# Shaping a nanobody against very short patch repair endonuclease

The starting design is a 117-residue nanobody that sits against a mostly helical face of very short patch repair endonuclease, chiefly through its CDR2 and CDR3 loops. All structures and binding effects here are computed rather than measured, so they may be mistaken.

Target sequence: MDKVSSQQRSINMSKIKSKDTKPEKIVRSLLHALGYRFRLHRKTLPGTPDIILPKYKAVIFVNGCFWHGHDGCKRAAIPDTNKEFWERKISANKARDQKNIFDLEKLGYRCLVIWQCELKDKNLLIQRLLNFLTSNTI

Starting nanobody: QLQLVESGGGLVQAGGSMRLSCAASGFSDIISMGWHRQAPGKQRELVAKIVFDYQLYDDSVKGRFTISRDNTKNTVYLQMNSLKVEDTAVYYCAARSDEDEDYDDYWGQGTQVTVSS

Co-folded model of the target and the binder:
């Protein structure tokens, strides 16, 4: 008996991913539906942005609220268990995020951060995406 | 299971109006619905699309066509005013689910719109 079917092996591999998360897929699907062309996960750029729109010299990060410490968000609440470890980890992540954005801006990129919790309101999310991508023209 | 049903096509005189409708069933998470058209010998082209509440139009139909949706019925409408002979085409309803990793649209069977001069 094969302990892991071909389908099960595929599922297990996707559970290990740190990229191509469901929030990322939602944002990409919206951009595609709106008619934007983009590329994914360019490793040569600071922070390996989730979405790159070369025509607009723009990048989009799709951040999990907990992992990246979304200020004022209930999804970013630190668990009581191992609290000091998580506080240090998230603080380091936030510092790295700020450095990556700074470095990208020095390269001439505009950066947008979409938070996991913002996916609940798709119309507002679309508004943010459009404002970002069209704001450098009047 | 997944089904798009268009209605409302037919023959109309130039300058006239026509309303197309498309009802979607079996879809769980629709990102967008819209209309494309294909004239004989030409490629299918986007006419209008609604992405949640955001509306997109091809330049050739702006100001003449209006896309709208009924949120309670998963139904999209295309109100076509000031019709021109070049609007003659088969009009196809299209829908996109947010779970489609290949960004493929689902298509209806199409409805003929014929604008006579």
């Amino acid at each position: 008996m094969d302990k892991v079917s071909s389908q099960q092996r595929s599922i297990n591999m996707s559970k290990i991913k740190s990229k191509d998360t469901k929030p990322e897929k939602i944002v990409r699907s919206l951009l595609h539906a709106l008619g934007y062309r983009f590329r994914l996960h360019r490793k040569t750029l600071p922070g390996t942005p989730d979405i790159i729109l070369p025509k607009y010299k723009a990048v989009i990060f799709v951040n999990g609220c907990f992992w990246h410490g979304h200020d004022g968000c209930k999804r970013a609440a630190i668990p009581d268990t191992n609290k000091e470890f998580w506080e240090r980890k998230i603080s380091a992540n936030k510092a790295r995020d700020q450095k990556n954005i700074f470095d990208l801006e020095k390269l001439g990129y505009r950066c947008l951060v979409i938070w996991q919790c913002e996916l609940k309101d798709k119309n507002l999310l679309i508004q943010r995406l459009l404002n970002f991508l069209t704001s450098n023209t009047i | 299971q997944l089904q798009l049903v268009e209605s409302g096509g037919g023959l109309v005189q130039a300058g006239g109006s026509m309303r197309l409708s498309c009802a979607a069933s079996g879809f769980s998470d629709i990102i967008s619905m819209g209309w494309h058209r294909q004239a004989p010998g030409k490629q299918r082209e986007l006419v209008a699309k609604i992405v949640f509440d955001y509306q997109l139009y091809d330049d050739s139909v702006k100001g003449r066509f209006t896309i709208s949706r009924d949120n309670t019925k998963n139904t999209v409408y295309l109100q076509m005013n000031s019709l021109k002979v070049e609007d003659t085409a088969v009009y196809y309803c299209a829908a996109r689910s947010d779970e489609d990793e290949d960004y493929d649209d689902y298509w209806g069977q199409g409805t003929q719109v014929t604008v006579s001069s």

Numbering is sequential along each chain, with no antibody scheme, and residues belong to the nanobody unless marked as the target's. In CDR2, Val51, Phe52 and Tyr54 cover a hydrophobic patch formed by target Leu30, Ala33, Leu34, Ile126 and Leu130. CDR3 meets a more polar stretch, from target Lys25 to His32. Each round mutates the parent sequence, meaning the leading design at that point.

## The hydrophobic patch and its polar border

What happens with Val51 to Phe and Glu101 to Leu together? The valine nestles against target Ala33, Leu34 and Ile126, and the glutamate forms a salt bridge with target Lys25.

Prediction: The pair comes out far behind, with no reliable placement on the target. The ring may crowd the patch, or the lost charge may matter, but the two effects cannot be separated.

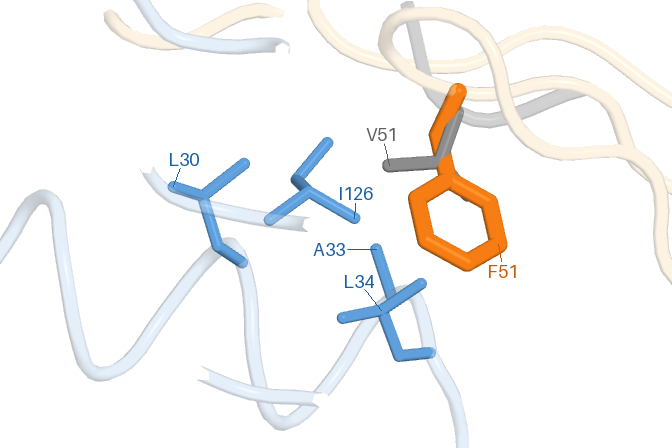
Val51 to Phe, overlaid on the parent's pose near target Leu30, Ala33, Leu34 and Ile126, with the old side chain gray, the new one orange and target residues blue. In every panel, a dashed line is a polar contact in that particular model; the description keeps to bonds found in a majority of the models.

What does Glu101 to Ala do, given the glutamate's salt bridge with target Lys25?

Prediction: It is harmful. Alanine makes no lasting contact and the nanobody settles differently, suggesting that this position needs enough side chain to reach the lysine.

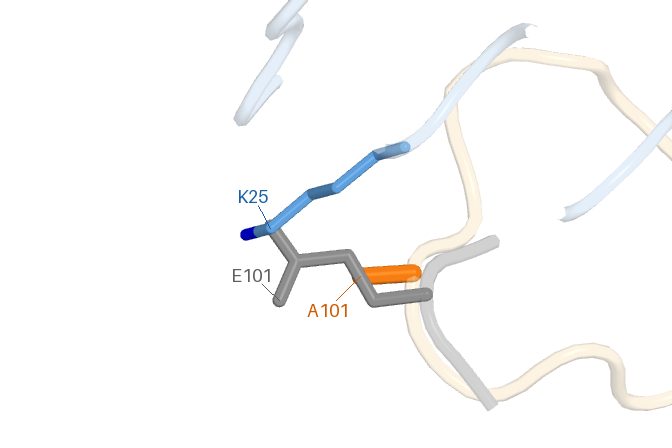
Glu101 to Ala beside target Lys25, with the parent overlaid on the new pose.

How do Phe52 to Tyr and Asp98 to Leu fare together? The phenylalanine lies against target Leu30, Lys122 and Ile126, while the aspartate only grazes target Ser29.

Prediction: They come out far ahead, and both enter the parent sequence. Tyr52 keeps the same partners. Leu98 rests on target Ile26 and hydrogen-bonds through its backbone to target Lys25, although Tyr103 leaves target Phe38. The added hydrophobic contact is a plausible cause, but neither mutation is tested alone.

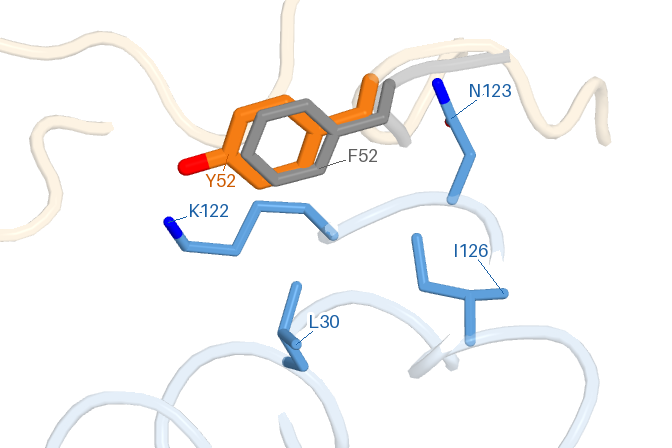
Phe52 to Tyr among target Leu30, Lys122, Asn123 and Ile126.

## CDR1 and the polar contacts of CDR2

Ile31 in CDR1 leans on target Ser29. What follows from Ile31 to Val?

Prediction: The mutation is helpful and is carried forward. Valine only brushes target Ser29, Leu30 and Ala33, while Arg96 gains contact with target Ala33. A smaller side chain may let this helix sit more comfortably against the nanobody.

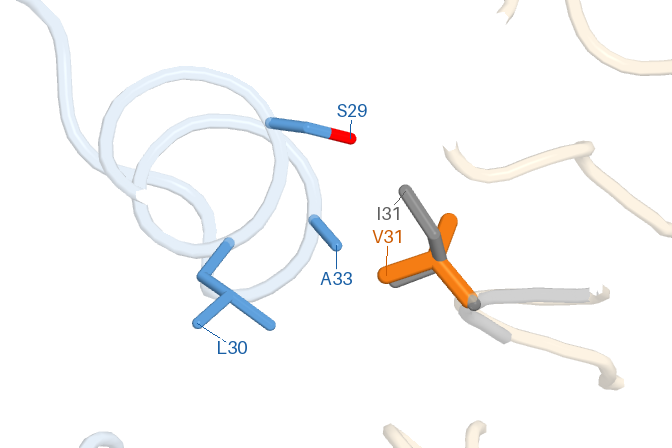
Ile31 to Val near target Ser29, Leu30 and Ala33, with the parent overlaid on the new pose.

Lys49 hydrogen-bonds to the backbone of target Ala33. What is the effect of Lys49 to Asp?

Prediction: The variant is expected to bind more weakly. Aspartate scarcely reaches target Ala33, Arg96 loses that same residue, and Val51 loses target Ile126. A short acid cannot donate a hydrogen bond to a backbone carbonyl as lysine can, which probably accounts for the setback.

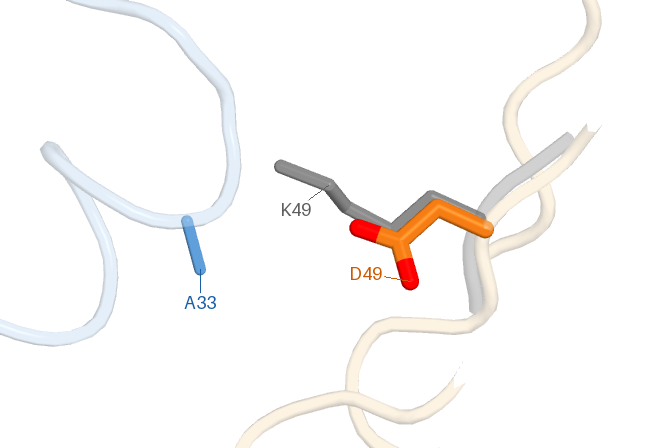
Lys49 to Asp beside target Ala33.

What about Val31 to His, where valine lightly touches target Ser29, Leu30 and Ala33?

Prediction: It is very harmful. Histidine hydrogen-bonds to both the backbone and side chain of target Ser29 and presses against target Leu30, while Arg96 loses target Ala33. The new bonds may not repay the cost of fitting a bulky polar ring here.

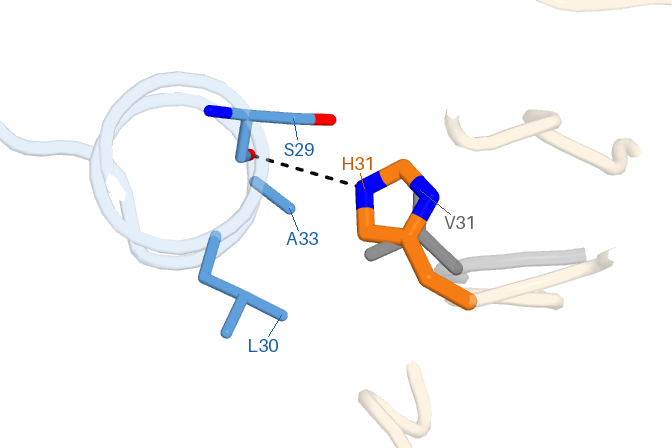
Val31 to His near target Ser29, Leu30 and Ala33.

How does the design respond to Gly26 to Leu with Asp53 to Arg? The glycine has no stable target contact. The aspartate sits against target Asn123, hydrogen-bonding through both its backbone and its side chain.

Prediction: This variant falls far behind. Leu26 finds no partner, and Arg53 stays against target Asn123 with the backbone bond alone. The lost bond, extra bulk or reversed charge could contribute, as could replacing the glycine.

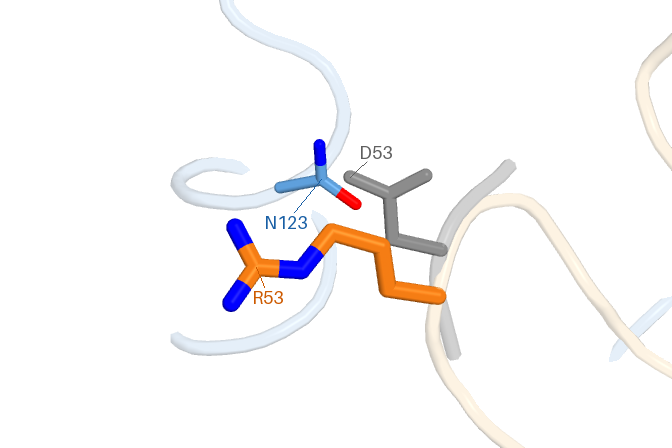
Asp53 to Arg beside target Asn123.

What does Gly26 to Leu do alone, at a position that stands clear of the target?

Prediction: It is harmful, though less so than the pair, which suggests that Arg53 adds its own penalty. Leucine still makes no lasting contact, and Val51 loses target Ile126. Direct contacts explain little, but glycine may allow a loop shape that leucine resists.

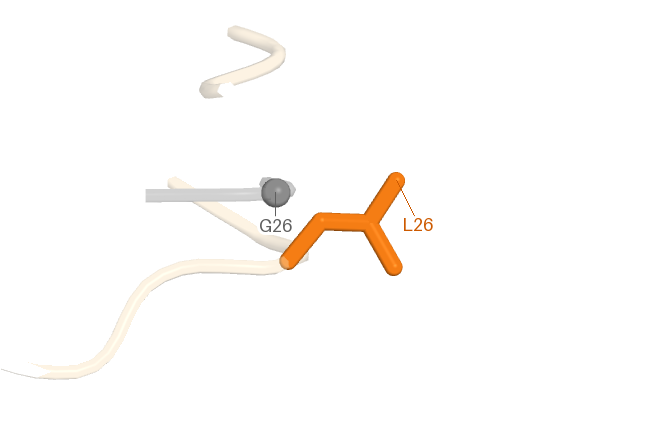
Gly26 to Leu, with no target residue close enough to be drawn.

Where does Val31 to Gln lead, starting from valine's faint contacts with target Ser29, Leu30 and Ala33?

Prediction: Much weaker binding is expected. Glutamine hydrogen-bonds to target Ser29 and lies against it and target Leu30. The nanobody moves, with Leu56 gaining target Leu34 and Val51 losing target Ile126. As with histidine, a larger polar residue seems to disturb the fit.

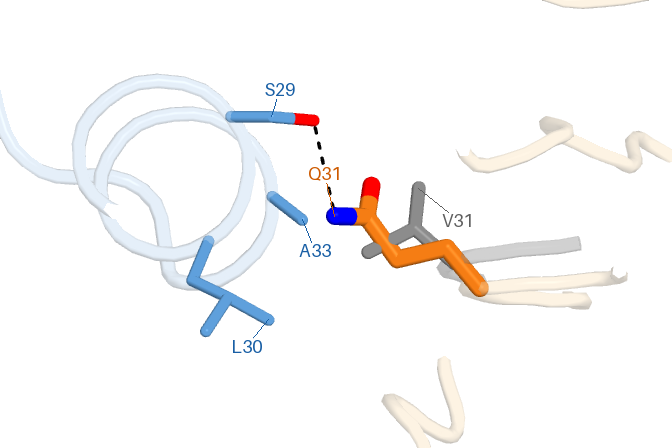
Val31 to Gln near target Ser29, Leu30 and Ala33.

## Around target Lys25 and Asn123

What comes of Glu101 to Tyr, which puts an aromatic ring in place of the acid paired with target Lys25?

Prediction: The design is expected to bind more tightly, and Tyr101 joins the parent sequence. The ring lies against target Lys25, Glu99 forms a salt bridge with target Lys22, and Val31 settles onto target Ala33. Meanwhile Val51 loses target Ile126, and Arg96 loses target His32 and Ala33. A broad ring probably suits the long hydrocarbon stem of lysine, and the new salt bridge may help.

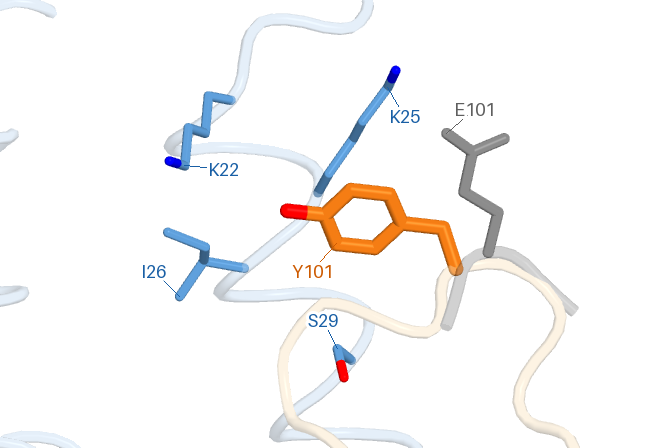
Glu101 to Tyr among target Lys22, Lys25, Ile26 and Ser29.

Asp53 holds target Asn123 through backbone and side-chain hydrogen bonds. How does Asp53 to Asn compare?

Prediction: It is harmless but brings no gain, so aspartate stays. Asparagine keeps the backbone bond and the close contact, suggesting that the charge and the side-chain bond are dispensable.

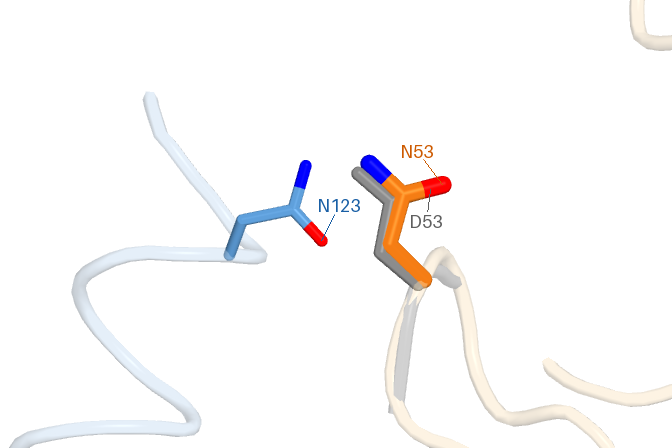
Asp53 to Asn beside target Asn123, with the parent overlaid on the new pose.

With Tyr101 resting on target Lys25, what does Tyr101 to Asp bring?

Prediction: It comes out behind. Aspartate touches the lysine and forms a salt bridge with it, and Arg96 regains its bond to target His32. However, Val31 loses target Ala33, and both Arg96 and Leu98 lose hydrogen bonds they now make to target Ser29 in the parent. Tyrosine may support the surrounding loop better than a charge pair does.

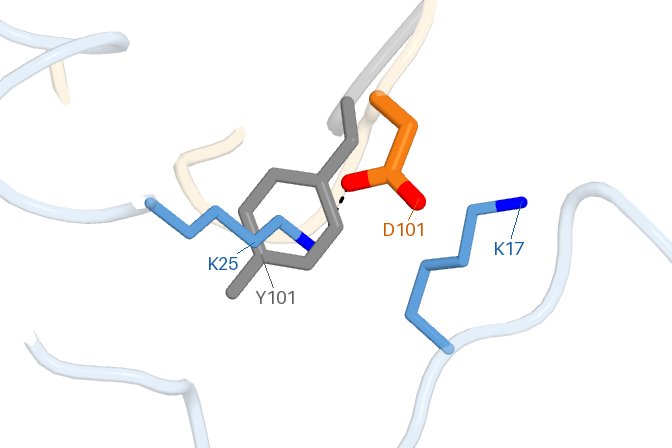
Tyr101 to Asp near target Lys17 and Lys25, with the parent overlaid on the new pose.

What if Ser32 to Thr accompanies Asp53 to Glu? The serine skims target Ala33, and the aspartate is hydrogen-bonded to target Asn123.

Prediction: The pair finishes about level, and the parent sequence is unchanged. Threonine makes fuller contact with target Ala33, and glutamate reproduces the aspartate's interactions. Both sites appear to have room for an extra carbon.

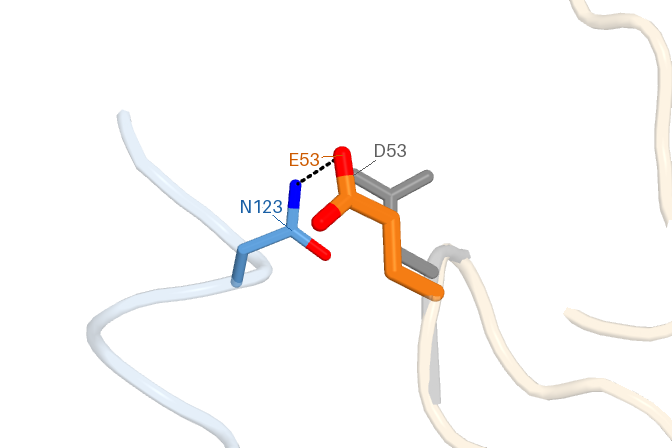
Asp53 to Glu beside target Asn123.

## Around target Ile26 and His32

How does Tyr52 to Gln with Leu98 to Ser turn out? The tyrosine covers target Leu30, Lys122 and Ile126. The leucine touches target Ile26 and bonds through its backbone to target Ser29.

Prediction: Together they are very harmful, and no dependable bound arrangement emerges. Losing hydrophobic surface from both loops is a likely reason, though each mutation's share is unknown.

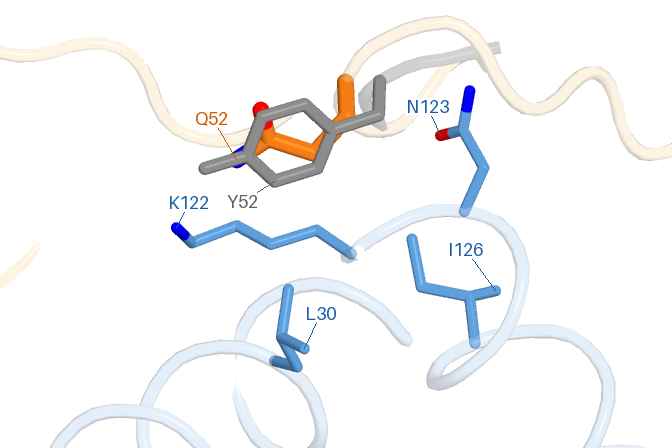
Tyr52 to Gln with target Leu30, Lys122, Asn123 and Ile126.

What results from Leu98 to Glu plus Tyr103 to Asp? In the parent, Leu98 meets target Ile26 and Ser29, while Tyr103 spans target Arg28, Ser29, His32 and Phe38.

Prediction: The variant lands far behind. Glu98 trades the leucine's contacts for a salt bridge with target Lys122, and Asp103 hardly reaches target His32. Arg96 switches from target Ser29 to His32, and Val31 loses target Ala33. The new charge pair apparently cannot replace the lost packing.

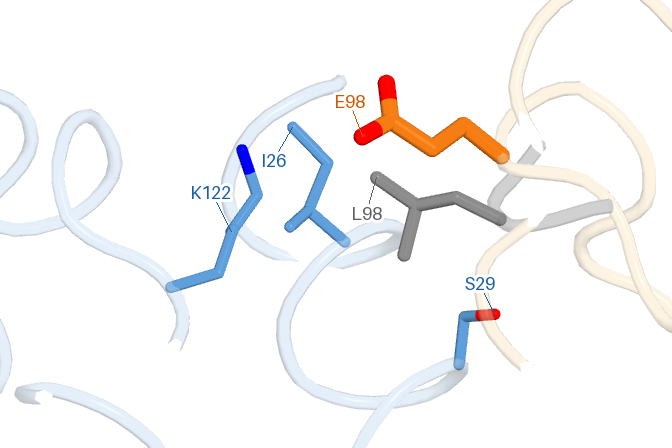
Leu98 to Glu with target Ile26, Ser29 and Lys122.

How does Tyr103 to Ile fare, where the ring meets target Arg28, Ser29, His32 and Phe38?

Prediction: Modelled binding is much weaker. Isoleucine holds none of those contacts, Arg96 loses its bonds to target Ser29, and Val31 loses target Ala33. This branched side chain probably lacks the ring's reach.

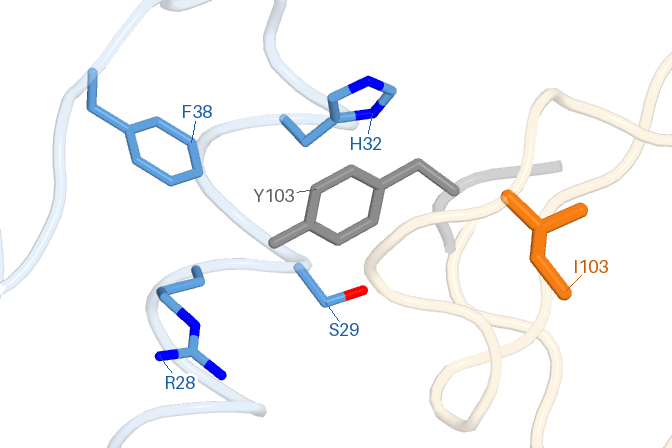
Tyr103 to Ile with target Arg28, Ser29, His32 and Phe38.

And what of Tyr103 to Leu, facing those same target residues?

Prediction: This too is very harmful. Leucine keeps target Ser29 and His32 but misses target Arg28 and Phe38, and Arg96 and Val31 suffer the same losses. Hydrophobicity alone seems insufficient without a broad, flat ring.

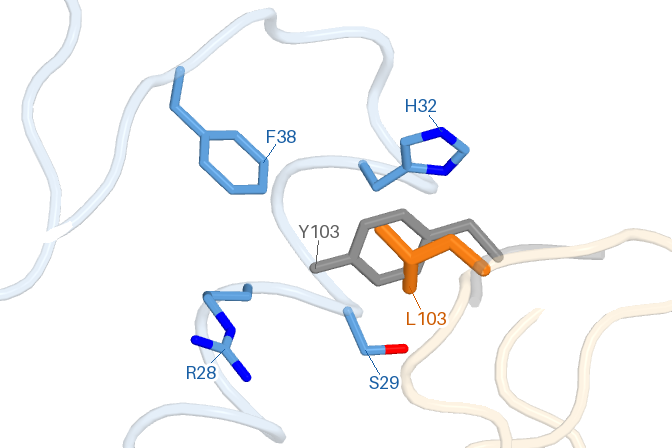
Tyr103 to Leu with target Arg28, Ser29, His32 and Phe38.

What does Tyr103 to Asp do by itself in that same site?

Prediction: It comes out behind, though by less than when paired with Glu98, which implies that Leu98 matters too. Aspartate has no lasting contact, Arg96 moves from target Ser29 to His32, and Val31 loses target Ala33. The missing ring is again the likely cost, but the contacts do not explain why aspartate does less harm than isoleucine or leucine.

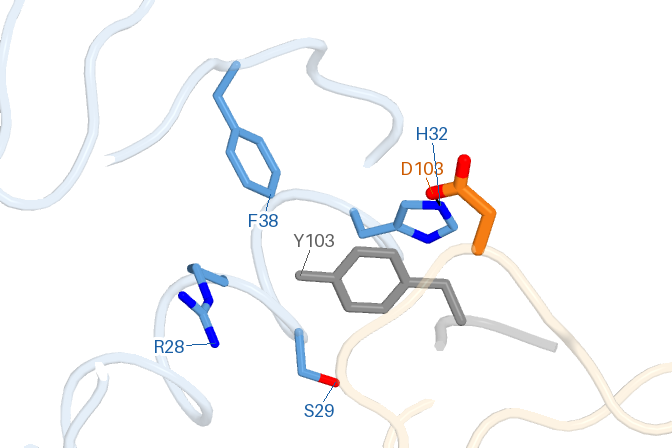
Tyr103 to Asp with target Arg28, Ser29, His32 and Phe38.

## The whole interface

The best design carries Ile31 to Val, Phe52 to Tyr, Asp98 to Leu and Glu101 to Tyr. It comes out far ahead of the start in the prediction, with a confidently modelled interface.

Final nanobody: QLQLVESGGGLVQAGGSMRLSCAASGFSDIVSMGWHRQAPGKQRELVAKIVYDYQLYDDSVKGRFTISRDNTKNTVYLQMNSLKVEDTAVYYCAARSLEDYDYDDYWGQGTQVTVSS

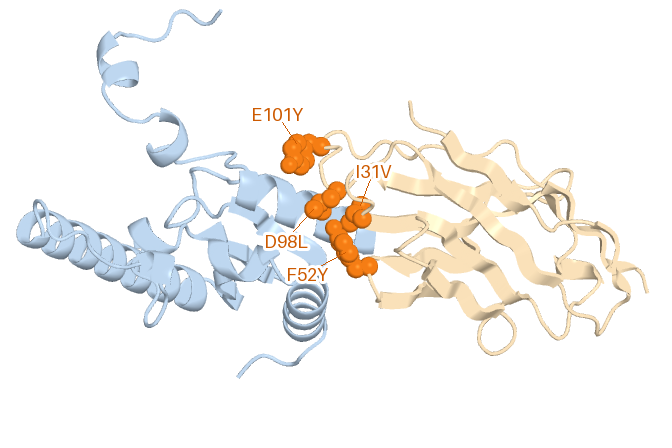
The final complex, with the target pale blue, the nanobody pale orange and side chains that differ from the start as orange spheres.

The predictions favor covering the target's hydrophobic patch with compact valines at nanobody positions 31 and 51 and aromatic rings at 52 and 54. In CDR3 they favor Leu98 against target Ile26, Tyr101 along target Lys25, and Tyr103 across target Arg28, Ser29, His32 and Phe38. Polar links complete the site: Lys49 to the backbone of target Ala33, Arg96 to target Ser29, and Glu99 to target Lys22. Position 53, facing target Asn123, accepts Asp, Asn or Glu.

They disfavor large polar residues at nanobody position 31, an acid at 49 or 98, leucine in place of Gly26, loss of the ring at 103, and probably arginine at 53. On this surface, an extra hydrogen bond or salt bridge is not expected to pay when it disrupts the neighboring contacts.